Target, a DUF6883 domain-containing protein from Rhodopila globiformis: MSLMPGAQNAQVDPRKLKYLVTSGKARFFTDHGFHPNREMEWIAALRWHPQLNHIEAVYQTVHGVKYTVRCSLPSPDGRNPCAFTVWMVDAGQSVPRFVTGYAGPPRNNVPLSP

Starting design, an 86-residue minibinder: MKKELKEAILNSDPGEDVSMTIFLFLDEKGLSEAFAKFLKKYPEFEKMIDKVNESYTREEVEKFLDSELYDEFVKYVEEELKKLNQ

In silico complex, binder last:
């Protein structure tokens, strides 16, 4: 029932957007109006995601803490779809960094999910 | 490029998205579309990477790098690179 620690300071490397449009994750984002030419809107939405939604899972490691966050992602089309995002706070740091994100409804085991 | 890619993956930050590391390495060489094609053809490859990304351990990275599918990926990418350099 809690938000990710440091969520208000979460950071997204802009290069990850280019990967997201290349991967099997791209269609979820582009279907809701996210566009690589408007990266600041996309980064802002990803940064809002952990501020608006509770932590789903926490993985404690010697390298830091990994958090997963699910559901509503603010989107340009206003539909605010369910997203899954993964964040890492490296050991000795307090600023979460974006790892990855994709469609957040319950996964099915179609080939592109873990 | 085999050594260089392996080193890029092993030297990345712990917990970093392995797909992202591979993407950045290949995009510099003009091979990001080849990567996208491989992911489409072999969804098990992206599943292996997602497993590493979710619960990161050195052991999972090493298993991925020792996998038969990773070796096939490297061969594929090396062949695609040769085509670009013709």
């Amino acid at each position: 029932m809690s938000l990710m620690p440091g969520a208000q300071n979460a950071q997204v490397d802009p290069r990850k957007l280019k990967y997201l449009v290349t991967s099997g994750k791209a269609r979820f984002f582009t279907d809701h109006g996210f566009h690589p030419n408007r990266e600041m809107e996309w980064i802002a939405a990803l940064r809002w995601h952990p501020q608006l939604n509770h932590i789903e899972a926490v993985y404690q490691t010697v390298h830091g803490v990994k958090y997963t966050v699910r559901c509503s992602l603010p989107s340009p089309d206003g539909r605010n779809p369910c997203a899954f995002t993964v964040w890492m706070v490296d050991a000795g740091q307090s600023v979460p960094r974006f790892v990855t994100g994709y469609a957040g409804p319950p996964r099915n085991n179609v080939p592109l999910s873990p | 490029m085999k050594k260089e890619l392996k080193e890029a993956i092993l030297n990345s930050d712990p917990g970093e998205d392995v797909s992202m590391t591979i993407f950045l390495f290949l995009d510099e060489k003009g091979l990001s579309e080849a990567f996208a094609k491989f992911l489409k053809k072999y969804p098990e490859f992206e599943k292996m990477i997602d497993k590493v990304n979710e619960s990161y351990t050195r052991e999972e990275v090493e298993k991925f790098l020792d996998s038969e599918l990773y070796d096939e990926f490297v061969k594929y990418v090396e062949e695609e690179l040769k085509k670009l350099n013709q």

The target site is rich in positive charge. Its helices supply R15, K16, K18, Y19, T22, G24 and K25; its strands K66, F84, V86, M88, R97, V99, T100 and Y102; and its loops D13, S23 and H63.

All structures and outcomes here are computed predictions, with none measured in an assay. Each variant is built on and compared with the reference, the best design so far. Residues belong to the binder unless marked as the target's.

F23 rests against target K18, Y19 and T22, N53 makes a backbone hydrogen bond to target K66, and D13 grazes target R97. Hypothetically, would D13G, F23Y and N53E make predicted binding worse or better?

Neither, so the reference stays. Y23 keeps only target K18, G13 has no stable contact, and E53 forms a salt bridge with target K16 while E16 loses its own. Gains and losses may cancel.

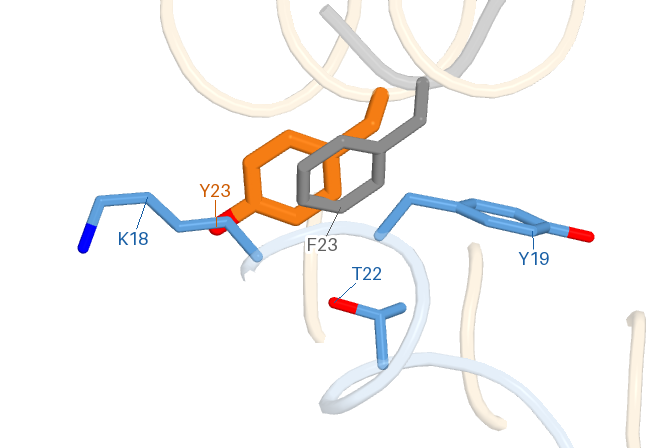
F23Y beside target K18, Y19 and T22, with the old side chain gray, the new one orange and target residues blue. In every panel, a dashed line is a polar contact in that particular model; a bond that most other predictions lack is treated as absent in the text.

D27 and E46 form salt bridges with target K18 and K25 respectively, while E54 brushes target Y59, K66 and Y102. Can you tell whether D27S, E46L and E54N leave predicted binding better or worse?

Far worse. The binder cannot be placed reliably, plausibly because it loses three acids, two of them paired with target lysines.

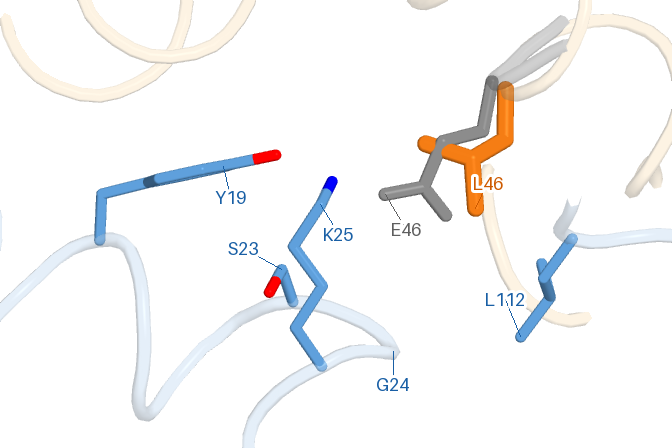
E46L overlaid on the reference pose, near target S23, G24 and K25.

Loop residue E16 pairs with target K16 and R97, F23 lies against target K18, Y19 and T22, and E44 has no lasting contact. Would E16K, F23W and E44Q make the binder better?

Probably not; it looks worse, and its position becomes uncertain. Lysine may be repelled by the basic site, or tryptophan may be too bulky.

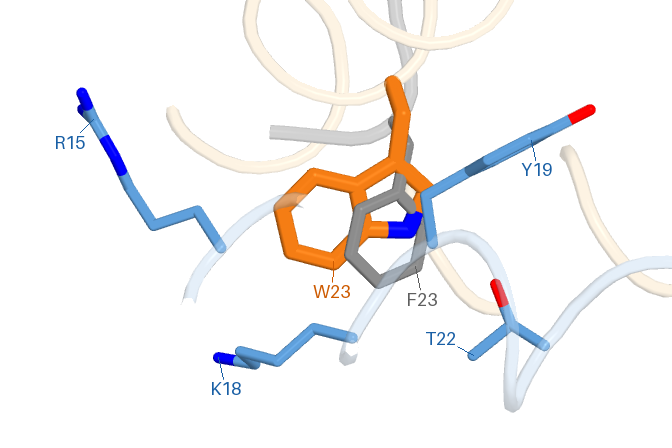
F23W beside target R15, K18, Y19 and T22.

E16 bridges to target K16 and R97, S19 hydrogen-bonds to target Y19, and N53 has its backbone bond to target K66. With E16Y, S19G and N53E, would the binder be expected to hold on more firmly?

Yes, the predicted hold is firmer, and this becomes the reference. Y16 has no stable contact, G19 skims target Y19, and E53 only brushes target K16, V99 and T100. The binder shifts, however: D17 pairs with target K16, E54 makes a backbone bond to target K66, and Y56 meets target M88, although D27 loses its salt bridge. The benefit may come from this repositioning.

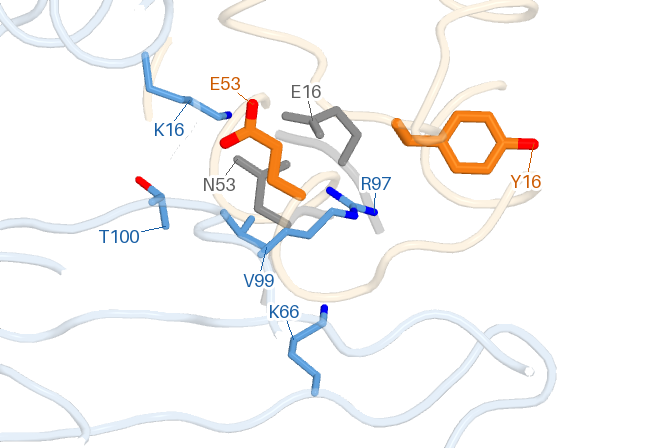
N53E and E16Y with target K16, K66, R97, V99 and T100.

F23 covers target K18, Y19 and T22, D50 pairs with target K25, and E54 hydrogen-bonds to target Y102 and, by the backbone, target K66. Would F23M, D50M and E54S make modelled binding worse or better?

Much worse, with no dependable placement. Giving up an aromatic ring and two polar partners together probably loosens both helix 2 and helix 4 from the target.

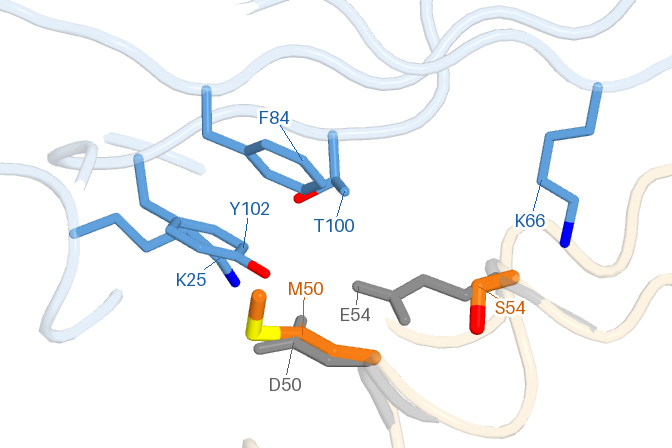
E54S and D50M overlaid on the reference pose, near target K25, K66 and Y102.

Loop residue D17 forms salt bridges with target K16 and R97. E53 grazes target K16, V99 and T100, and S55 grazes target K66. Do D17F, E53N and S55D leave predicted binding better or worse than the reference's?

Far worse, and no clear arrangement emerges. D17F is the natural suspect, since phenylalanine cannot balance two positive charges, but it is not tested alone.

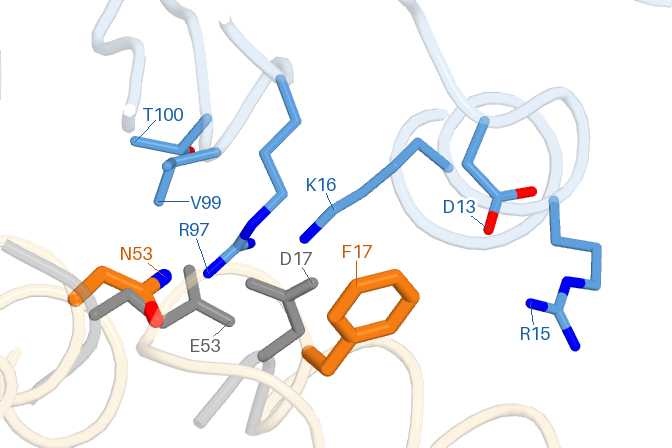
D17F and E53N overlaid on the reference pose, near target K16, R97 and T100.

In helix 2, M20 leans on target R15 and K16, and F23 on target K18, Y19 and T22. S55 brushes target K66. Would M20W, F23K and S55Y improve the binder?

Probably not; it looks much worse and cannot be positioned with confidence. K23 would bring positive charge near target K18, while rigid tryptophan may not fit where flexible methionine does.

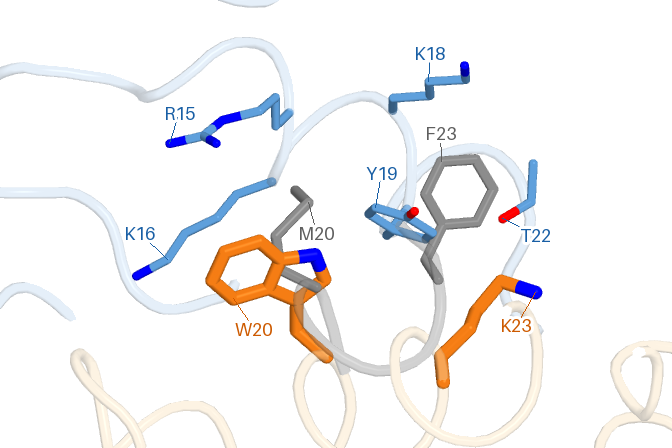
M20W and F23K with target R15, K16, K18, Y19 and T22.

F23 contacts target K18, Y19 and T22, E53 skims target K16, V99 and T100, and E54 bonds to target K66 and Y102. Given F23I, E53P and E54Q, would the modelled grip be firmer?

No, it is predicted to be far weaker, with the placement unresolved. Proline lacks a backbone amide hydrogen and may distort helix 4, while branched isoleucine cannot offer a ring's flat face.

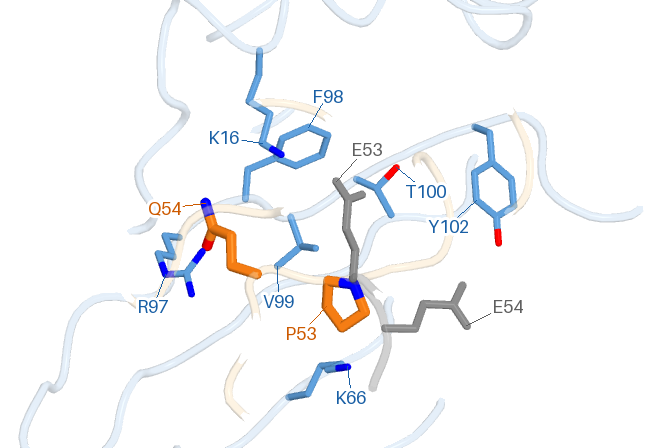
E54Q and E53P overlaid on the reference pose, near target K66, T100 and Y102.

G19 lightly touches target Y19, M20 rests on target R15 and K16, and S55 grazes target K66. Hypothetically, would G19R, M20Q and S55D weaken or strengthen binding?

They weaken predicted binding greatly, leaving no trustworthy geometry. Arginine may crowd target Y19 while adding unwelcome positive charge, and glutamine probably packs less well than methionine against the basic residues' hydrocarbon stems.

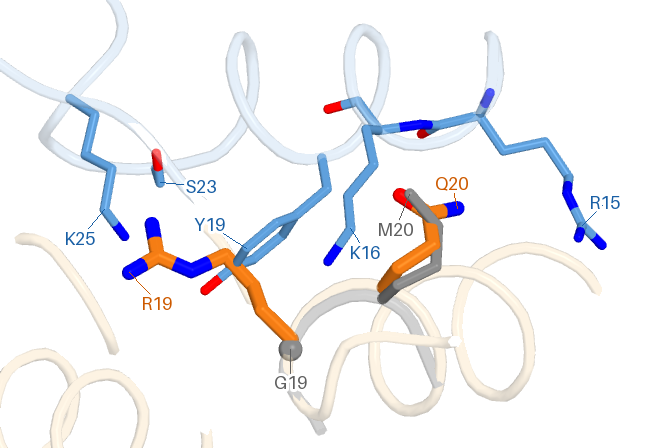
M20Q and G19R overlaid on the reference pose, near target R15, K16 and Y19.

F23 sits on target K18, Y19 and T22, and L24 on target R15. E46 touches target S23, bonds to target G24's backbone and pairs with target K25. Can you tell whether F23I, L24Y and E46R leave computed binding better or worse?

Far worse, without a reliable bound position. E46R likely turns attraction to target K25 into repulsion, though losing the ring at 23 or enlarging 24 may contribute.

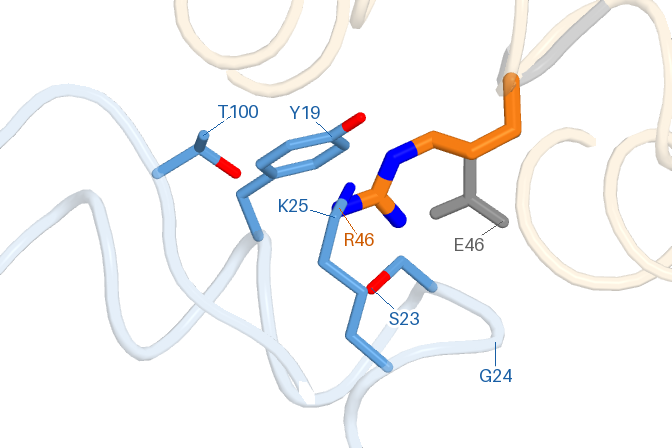
E46R overlaid on the reference pose, near target S23, G24 and K25.

P14 leans on target R97, F23 on target K18, Y19 and T22, and S32 just reaches target T22. Would P14S, F23Y and S32V make a better binder?

Probably, yes, and all three enter the reference. Y23 keeps the ring's contacts, S14 brushes target R15, and V32 still only grazes target T22. Elsewhere, F35 gains packing against target T22, and I49 against target Y19, suggesting a snugger fit on this helix. F23Y also appears in the neutral first variant, so it may simply be tolerated.

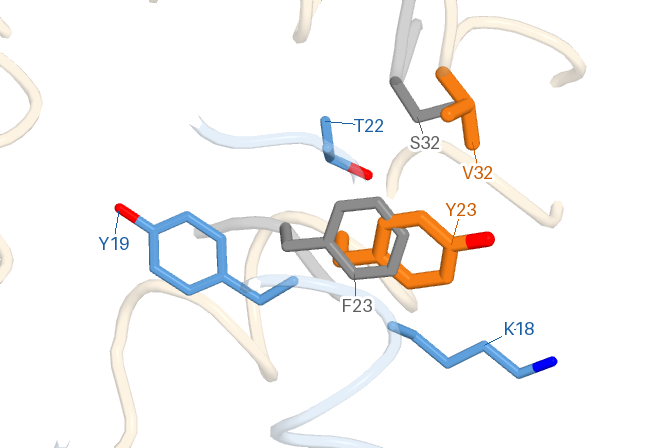
F23Y and S32V beside target K18, Y19 and T22.

L39, in helix 3, contacts target T22 and S23. In helix 4, E46 engages target S23, G24 and K25, and D50 pairs with that same lysine. With L39F, E46D and D50N, would the binder be predicted to hold on more firmly?

Yes, the modelled hold is firmer, making this the reference. F39 adds target Y19 to leucine's contacts. D46 lies against target G24 and bonds to target K25's backbone while keeping the salt bridge. N50 hydrogen-bonds to target K25 and touches target Y102. Further away, Y16 reaches target H63, E54 meets target F84, and S55 gains a backbone bond to target K66, though I49 leaves target Y19. Broader aromatic packing and a closer polar fit may share the credit.

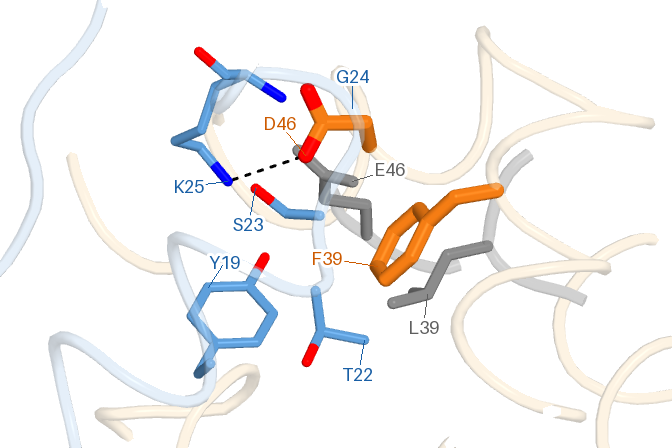
E46D and L39F with target Y19, T22, S23, G24 and K25.

Y23 covers target K18, Y19 and T22, and L24 touches target R15. Loop residue Y56 lies on target H63, M88 and V99 and hydrogen-bonds to target R97. Would Y23K, L24I and Y56Q make predicted binding worse or better?

Much worse, with no convincing placement. Removing both rings probably strips packing from the target's helix and strands at once.

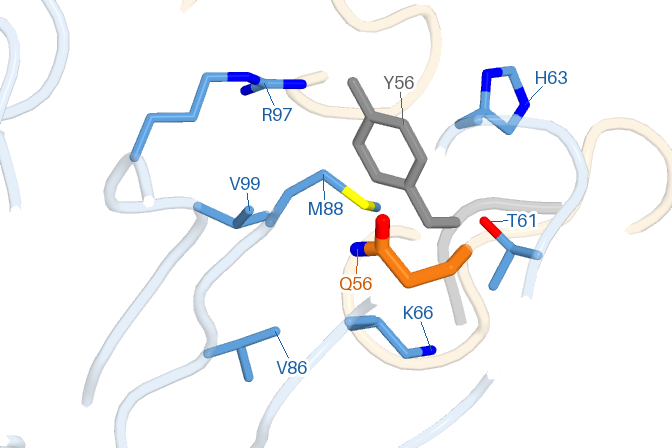
Y56Q overlaid on the reference pose, near target H63, M88, R97 and V99.

L24 rests on target R15, A36 grazes target T22, and D46 engages target G24 and K25. Do L24Y, A36N and D46W leave modelled binding better or worse?

Far worse, and the new contacts cannot be read reliably. Tryptophan, like leucine and arginine before it, removes the acid at 46, suggesting that this charge matters, although other mutations accompany each case.

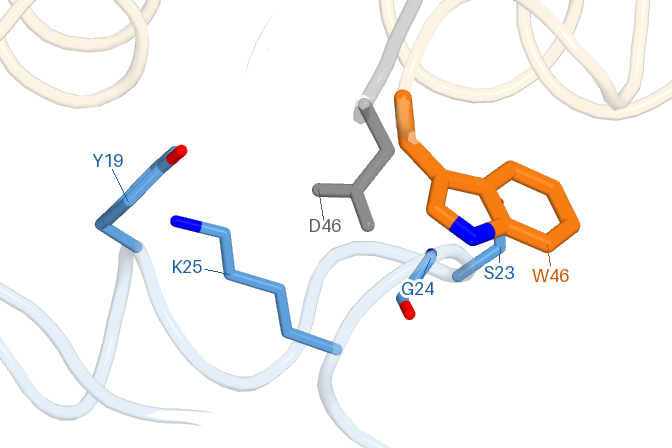
D46W beside target Y19, S23, G24 and K25.

A36 skims target T22, F39 lies against target Y19, T22 and S23, and Y56 engages target H63, M88, R97 and V99. Would A36S, F39Q and Y56R improve the binder?

Probably not; it looks far worse, and the binder shifts. S36 still skims target T22, while Q39 bonds to that residue's backbone and touches target S23 but loses target Y19. R56 rests on target K66, close to the like charge of target R97. D17, F35 and D46 also lose contacts. Lost aromatic packing and repulsion probably outweigh the new hydrogen bond.

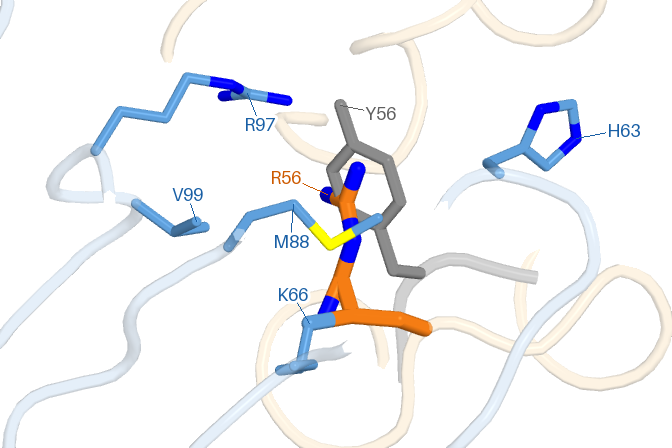
Y56R with target H63, K66, M88, R97 and V99.

E53 now hydrogen-bonds to target T100, E54 engages target K66, F84 and Y102, and Y56 meets target H63, M88, R97 and V99. Given E53K, E54D and Y56W, would the predicted hold be firmer?

No, the predicted hold is much weaker, with no settled arrangement. Lysine adds positive charge at a basic site, aspartate may fall short of target Y102, and tryptophan lacks tyrosine's hydroxyl. Any of these could be responsible.

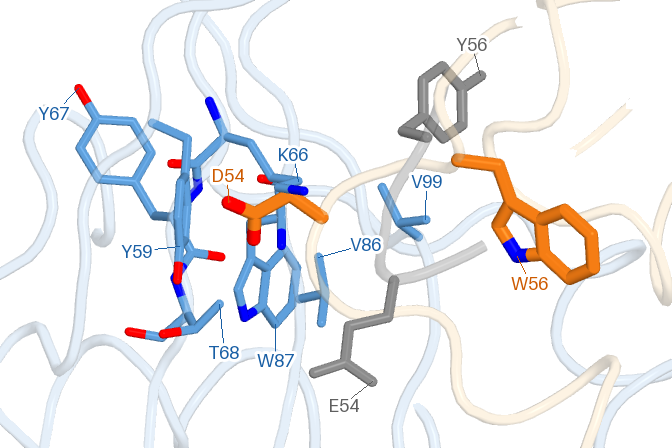
Y56W and E54D overlaid on the reference pose, near target Y59, K66, V86 and V99.

The best design carries P14S, E16Y, S19G, F23Y, S32V, L39F, E46D, D50N and N53E. It is predicted to bind far better than the start, with a confidently modelled interface.

Final sequence: MKKELKEAILNSDSGYDVGMTIYLFLDEKGLVEAFAKFFKKYPEFDKMINKVEESYTREEVEKFLDSELYDEFVKYVEEELKKLNQ

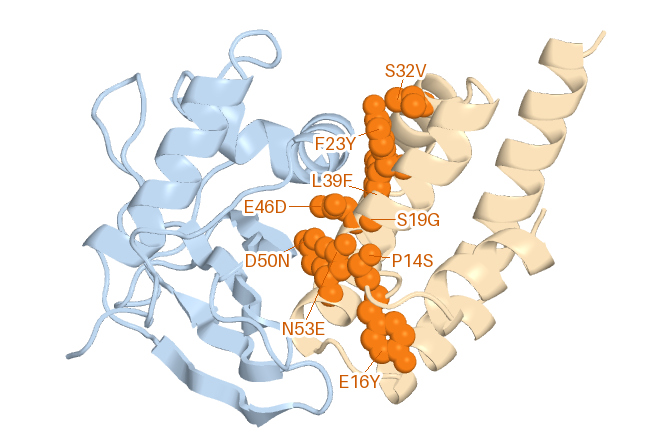
The whole final complex, with the target pale blue, the binder pale orange and side chains that differ from the start as orange spheres.

The predictions favor well-placed acids combined with aromatic packing, although grouped mutations make each preference an inference. The acids are D17 facing target K16 and R97, D46 at target K25, and E53 and E54 bonding to target T100 and Y102 respectively. Not every acid is needed: tyrosine serves at 16 and asparagine at 50.

Against the target's helical stretch from R15 to T22, they favor a small residue at 19, methionine at 20, phenylalanine or tyrosine at 23, leucine at 24, and phenylalanines at 35 and 39. Tyrosine at 56 suits the patch formed by target H63, M88, R97 and V99.

They disfavor lysine or arginine facing this basic site, proline at 53, loss of the acids at 17 and 46, replacement of E54, and loss of the rings at 23, 39 and 56. Bulk alone seems no substitute, since every variant that introduces tryptophan is predicted to bind less well.